The target is a polymer-forming cytoskeletal protein from Sphingomonas, or possibly one domain of it.

Target sequence: MGVSEQYRATLVMDHDGELGGRVMGDVVVRRGCRVRISAMVAGDLRVEQGAEAEVSGLIAGRIWQDGGRVLVAGPA

Starting nanobody, numbered sequentially along the chain: QVQLVESGGGLVQAGDSLRLSCAASGRTSSSYIMGWFRQALGKEREFVAVINWSSGSTYYTDSVKGRFTISRDNAKNTVYLQMNSLKPEDTAVYYCARGRSLSGGYLVGENYMDYWGQGTQVTVSS

Backbone model:
């Protein structure tokens, strides 16, 4: 999905999928979800137990691997 | 148009439990999240807990994990917040709120909630 946000918020991803656009805040990838993140994330990325995030976008804050896996994908 | 009415607040001692309810009235056909924010005196309103209405998926702020449980009753259009092991730091006005869900997730933030209740006071004495 694509997201373009004006205000600070936490985006909670609770299904497998893709995230594009811009998030003005944190992103949480819930337990067991597998996501691809091409979005700009102004805050932190948290990846919970059993979740995976493939990041090709920009994470301006910290990446917290709370039992999950984070894969950084470079340009092709 | 949707109205949200909270109940269940009160004065309790540290370590006690309390259950908040939020009944929603009015009709809508969209997918929604419902949840709770709280505002302590002199502080900004902060997120507490949310449930995705369709999936039942829940999410909590770190400070309440393991102590608070959000649940729903679809037939009554009501969300509950079970608060266990209450601490003085949990003292606040608790607000019920409803926002929209998105494909694959949802946004939690004061400016992204469509409807708010009036609030119910929870006071936890030491």

Every structure and binding outcome here comes from computation rather than measurement.

Do the binder mutations Y106->W and L107->Q bring about stronger predicted binding than that of the starting design?

Prediction: No, binding weakens greatly. In the starting CDR3, Y106 pairs its backbone with target V12 and rests against V12 and D14, while L107 lies against target E5, A9 and L11. The mutant cannot be placed reliably on the target. Added bulk at 106 or polarity at 107 could be responsible, and the starting design remains the current lead.

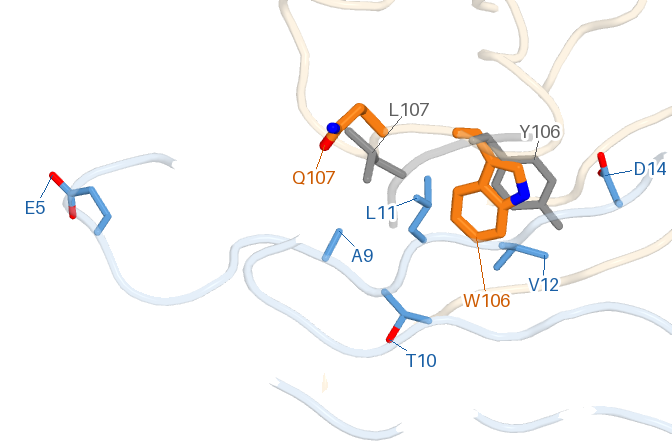
Y106->W and L107->Q near target E5, A9 to V12 and D14, with old side chains gray, new ones orange and target residues blue. Each close-up shows one of several predicted models, with close polar atoms joined by dashes; the text goes by what most predictions agree on, which may be fewer bonds.

Can you tell me whether G109->L affects modelled binding?

Prediction: It seems to, and binding weakens sharply. G109 in CDR3 only grazes target R8 and A9, yet with leucine no dependable complex emerges. The loop may need glycine's flexibility or small size here, and G109 stays.

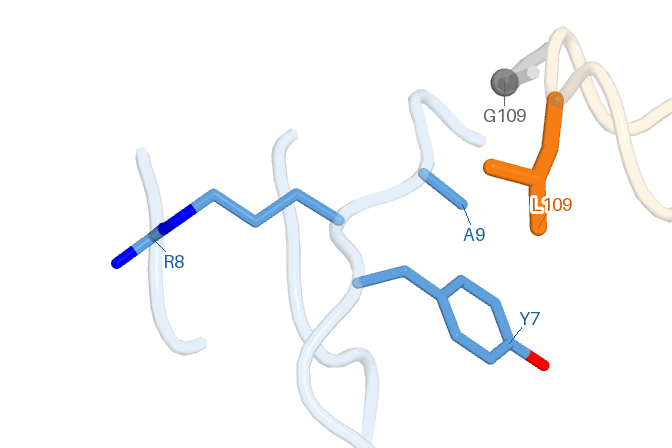
G109->L beside target Y7, R8 and A9.

Suppose Y59->D and Y106->F were present. Would the nanobody be expected to become a poorer binder?

Prediction: Yes, a much poorer one, with no reliable bound arrangement. Aspartate puts a charge where Y59 of CDR2 covers the hydrophobic target residues V12 and V28. Phenylalanine removes the hydroxyl from Y106, which lies by target V12 and D14. Either change could hurt, and neither is kept.

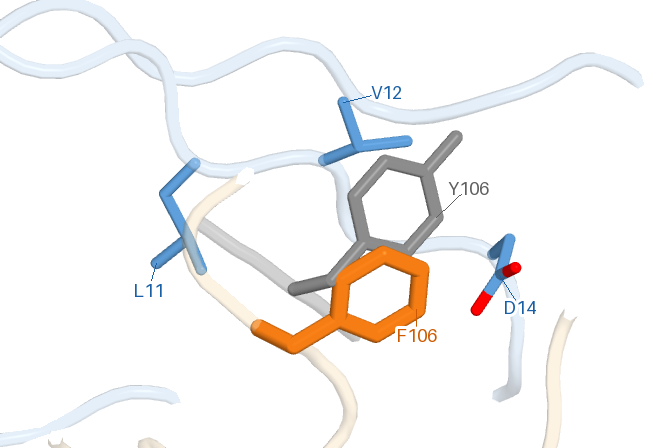
Y106->F beside target L11, V12 and D14.

Should I expect T58->D to boost binding?

Prediction: Yes, a boost is likely. T58 in CDR2 hydrogen-bonds through its backbone to R30, in a target loop. Aspartate keeps that bond and adds a salt bridge to the same arginine, which plausibly explains the gain. This mutant becomes the current lead.

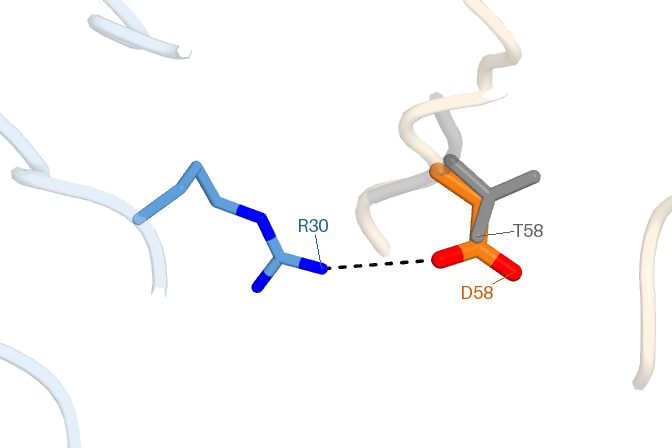
T58->D beside target R30.

Where does the S55->G mutant stand relative to the current lead in predicted binding?

Prediction: About level with it. S55 in CDR2 only brushes target D14, and glycine makes no lasting contact, so the serine appears to contribute little. The lead keeps S55.

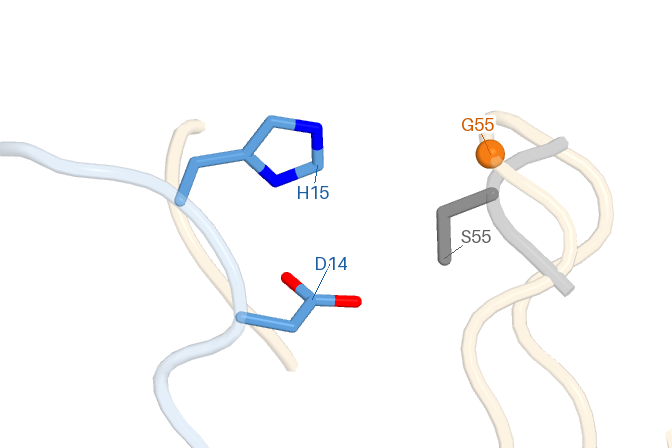
S55->G near target D14 and H15.

Does L107->E strengthen computed binding over the current lead?

Prediction: No, binding weakens greatly. Leucine sits against target E5, A9 and L11, whereas glutamate only skims T10 and L11. Binder Y112 also loses hydrogen bonds to target E5 and the Y7 backbone, although binder Y59 gains contact with target T10. A negative charge probably suits this partly hydrophobic, partly acidic patch poorly. L107 stays.

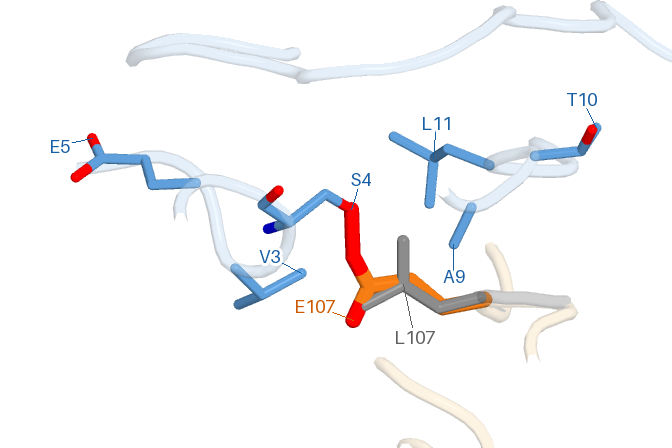
L107->E with target V3 to E5 and A9 to L11.

Can you tell me whether S55->K together with Y112->L affects predicted binding?

Prediction: It seems to, with a large loss. K55 gains contact with target D14 and H15, including a hydrogen bond to the D14 backbone, and binder S57 also bonds to D14. In CDR3, however, Y112 lies against target E5, Y7 and A9 and hydrogen-bonds to E5 and the Y7 backbone, while leucine hardly reaches A9. Losing the tyrosine is the likelier cause, though the pair does not isolate it. Both mutations are dropped.

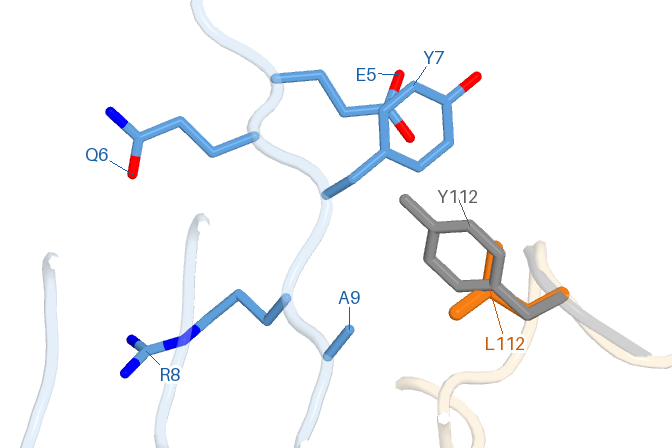
Y112->L beside target E5 through A9.

Suppose N52->R were present. Would the modelled nanobody become a poorer binder?

Prediction: No, a better one. N52 in CDR2 hydrogen-bonds to target D14. Arginine forms a salt bridge there instead and also reaches target H15, so its charge and length both seem to suit this acidic loop. R52 joins D58 in the current lead.

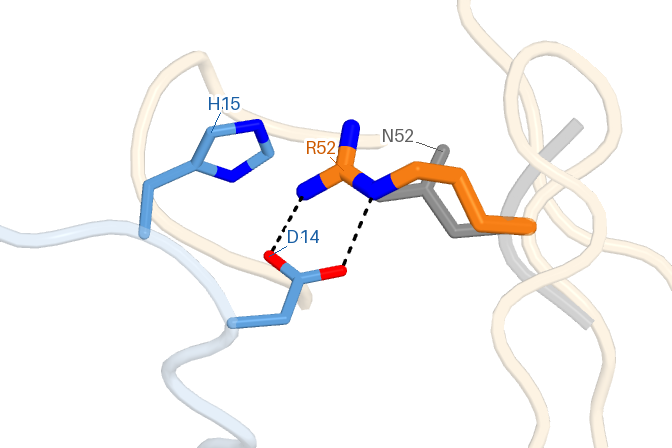
N52->R beside target D14 and H15.

Should I expect Y106->M to improve binding?

Prediction: No, expect a decline. Methionine preserves the backbone hydrogen bond and the packing with target V12, but gives up tyrosine's contact with target D14. The broad ring probably spans the two residues better than a slim, flexible chain. Y106 stays.

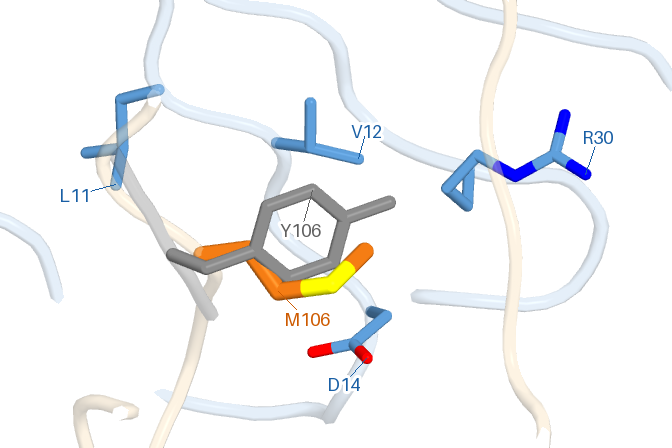
Y106->M among target L11, V12, D14 and R30.

Where does the N111->V mutant stand against the current lead in computed binding?

Prediction: Far behind it. Both asparagine and valine at this CDR3 position lean on target Y7, so the contacts do not explain the loss. Branched valine might disturb the loop's shape. N111 is retained.

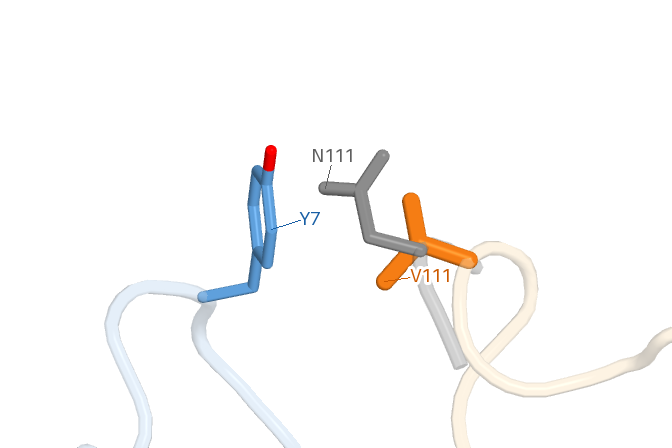
N111->V beside target Y7.

Do L102->V and S103->T bring about stronger predicted binding?

Prediction: No, binding weakens. Valine keeps leucine's contact with target M1, while the faint contact of its CDR3 neighbour at 103 shifts from target H15 to M1. These small differences offer no clear explanation, and neither mutation is carried forward.

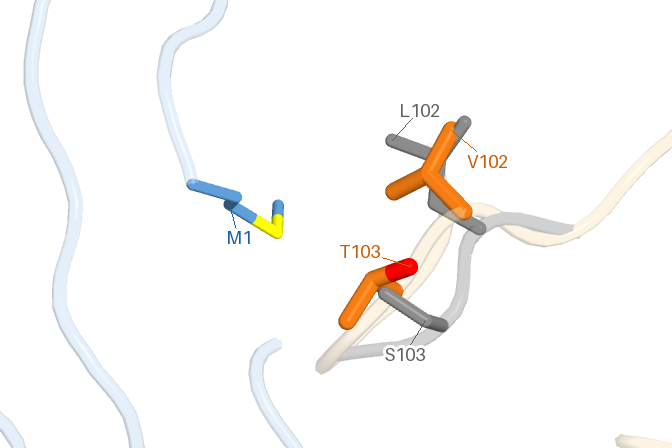
L102->V and S103->T near target M1.

Can you tell me whether Y112->E affects modelled binding?

Prediction: It seems to, and binding weakens. Glutamate still meets target A9 but loses tyrosine's packing against E5 and Y7 and its hydrogen bonds to E5 and the Q6 and Y7 backbone. Binder L102, L107 and N111 also lose their respective contacts with target M1, A9 and Y7. The tyrosine may help seat CDR3 as a whole, and it stays.

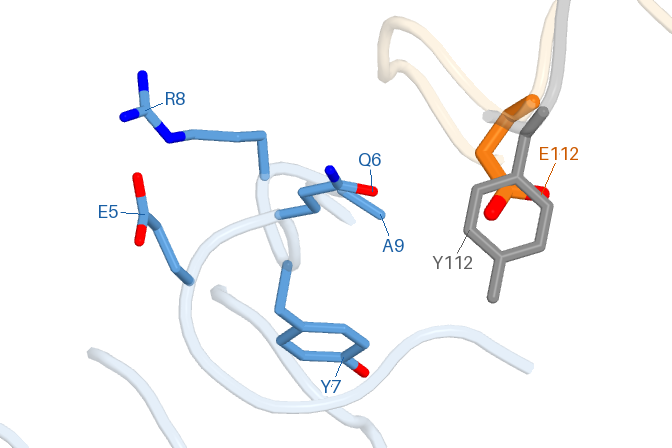
Y112->E beside target E5 through A9.

Suppose R52->W were present. Would the nanobody be predicted to bind more poorly?

Prediction: Yes, far more poorly. Arginine pairs with target D14 and lies against H15, whereas the tryptophan mutant finds no trustworthy placement. A bulky, neutral ring cannot replace the salt bridge and may crowd the site. The lead keeps R52.

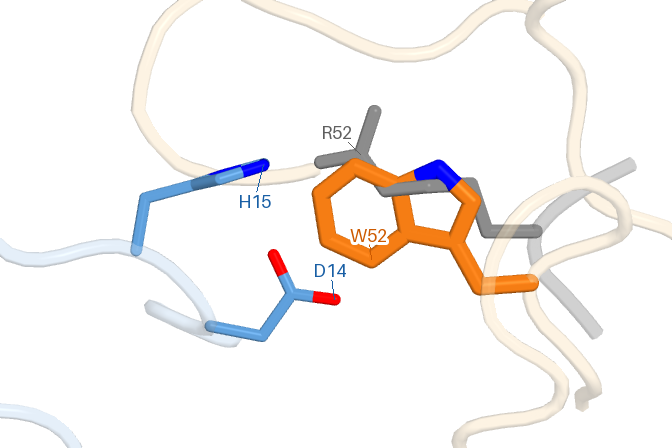
R52->W beside target D14 and H15.

Should I expect Y106->M combined with V108->W to boost binding?

Prediction: No, expect a steep decline. Binder Y106 and V108 pair their backbones with target V12 and T10, much as neighbouring strands do in a sheet, and the double mutant yields no convincing complex. Y106->M alone costs less, suggesting that tryptophan adds harm, perhaps by obstructing this pairing. Neither is kept.

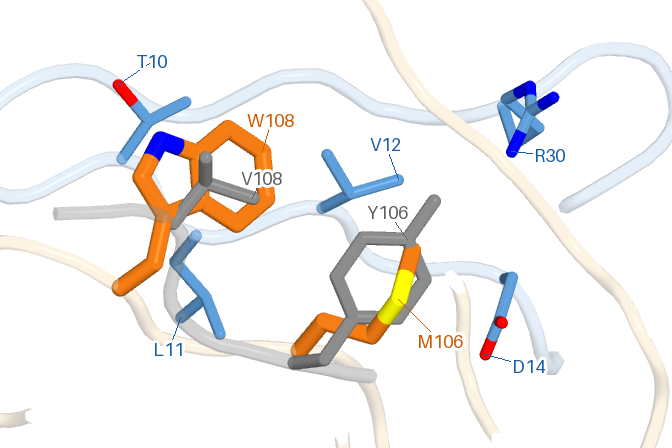
Y106->M and V108->W with target T10 to V12, D14 and R30.

Where does a mutant with L107->V and V108->I stand relative to the current lead in predicted binding?

Prediction: Far behind it. I108 keeps the backbone bond to target T10 and adds contact with V12. V107 only grazes target A9 to L11, where leucine rests against A9 and L11, and binder L102 loses target M1. Shorter reach at 107 is a plausible cause, but I108 may contribute. The lead is unchanged.

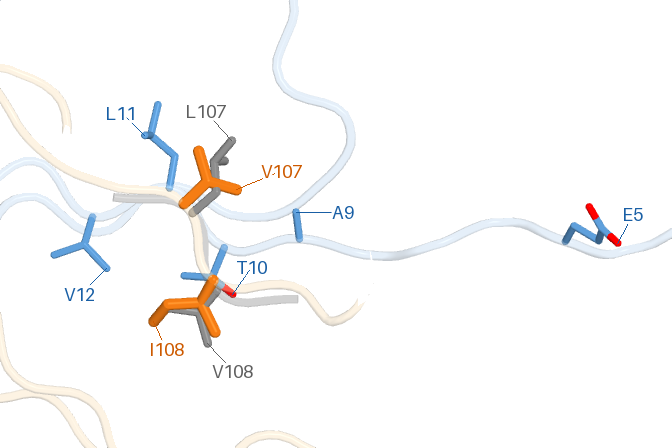
L107->V and V108->I with target E5 and A9 to V12.

Does Y59->V give stronger modelled binding than the current lead?

Prediction: No, binding weakens. Tyrosine covers target V12, V28 and R30, while valine reaches only V12. Elsewhere, binder R52 gains packing with target D14, but binder L102 loses target M1 and binder K65 approaches the like-charged target R46. Hydrophobicity without the ring's reach seems insufficient, so Y59 stays.

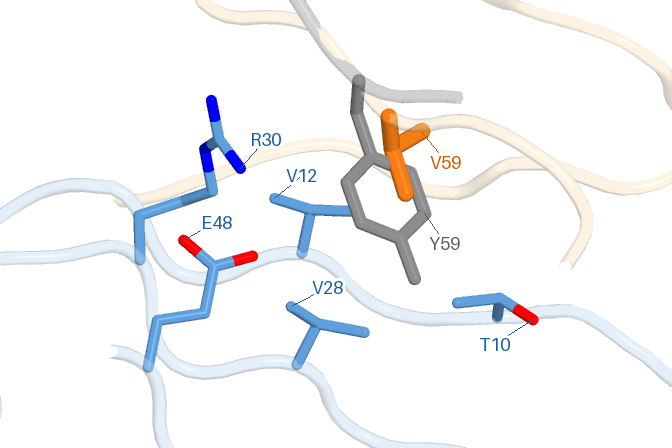
Y59->V among target T10, V12, V28, R30 and E48.

Can you tell me whether S55->G together with G104->Y affects computed binding?

Prediction: It seems to, and binding improves. G104 in CDR3 offers only a backbone hydrogen bond to target D14. Tyrosine keeps it, adds one to the H15 backbone and lays its side chain against target M13, G17 and L19. Position 55 makes no lasting contact either way, and S55->G alone is neutral in an earlier lead, so covering this largely hydrophobic patch probably supplies the gain. Both mutations enter the current lead.

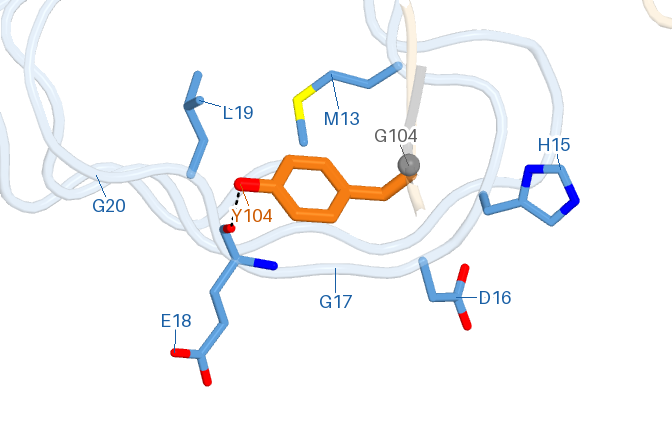
G104->Y beside target M13 and H15 through G20.

Suppose Y104->G and L107->A were present. Would a poorer binder be expected?

Prediction: Yes, a poorer one. Glycine retains the backbone bonds to target D14 and H15 but loses contact with M13, G17 and L19. Alanine only skims target A9 to L11, giving up leucine's closer fit. Both mutations remove hydrophobic contact, so they may share the cost. Neither is adopted.

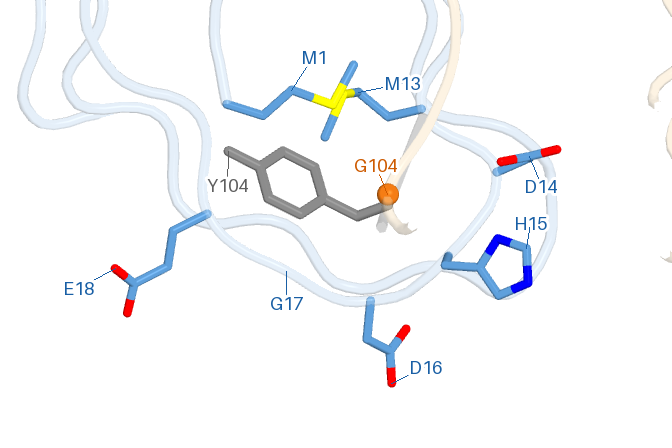
Y104->G with target M1 and M13 through E18.

Where does a mutant with R52->K and S57->M stand against the current lead in predicted binding?

Prediction: Behind it. Lysine keeps the salt bridge to target D14 but loses H15. At 57 in CDR2, methionine trades serine's hydrogen bond and packing with target D14 for contact with R30. Binder Y104 loses target M13 and L19, and binder Y106 loses target D14, although the binder's framework D62 gains a salt bridge to target R46. A looser fit around D14 may be the cause, with neither mutation singled out. Both are discarded.

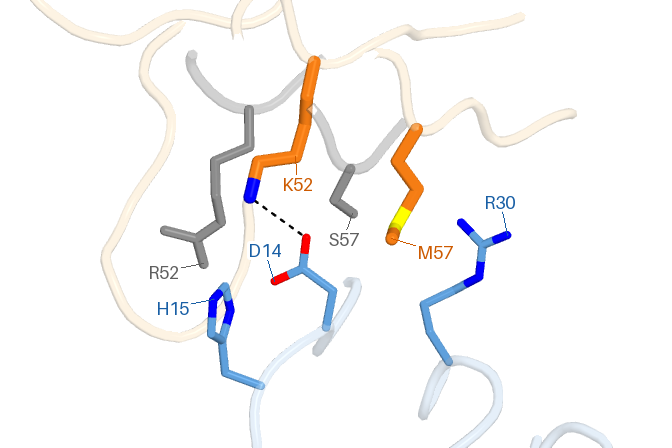
R52->K and S57->M near target D14, H15 and R30.

The best design overall carries N52->R, S55->G, T58->D and G104->Y, and is predicted to bind far better than the starting nanobody, with a confidently modelled interface.

Final sequence: QVQLVESGGGLVQAGDSLRLSCAASGRTSSSYIMGWFRQALGKEREFVAVIRWSGGSDYYTDSVKGRFTISRDNAKNTVYLQMNSLKPEDTAVYYCARGRSLSYGYLVGENYMDYWGQGTQVTVSS

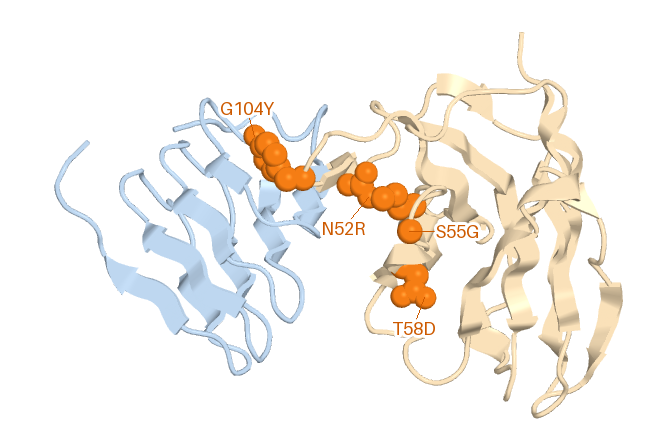
The final complex, with the target pale blue, the binder pale orange and side chains that differ from the start as orange spheres.

The predictions favor a CDR3 whose backbone pairs with the target at T10, V12, D14 and H15, through binder positions 108, 106 and 104. Around that pairing they favor tyrosine at 104 over target M13, G17 and L19, tyrosine at 106 across target V12 and D14, and leucine at 107 against target A9 and L11. Binder G109, N111 and Y112 are best retained near target Y7 to A9.

In CDR2, they favor complementary charges, with arginine at 52 facing target D14 and aspartate at 58 near target R30, although the final model shows only the backbone bond at 58. A small polar serine at 57 also suits target D14, and a large aromatic at 59 covers target V12, V28 and R30. Binder position 55 needs no side chain.

Predicted binding suffers from glutamate at 107 or 112, loss of the ring at 59 or 106, tryptophan at 52, leucine at 109 and valine at 111. Paired mutations also suggest avoiding a shorter side chain at 107 or a much bulkier one at 108.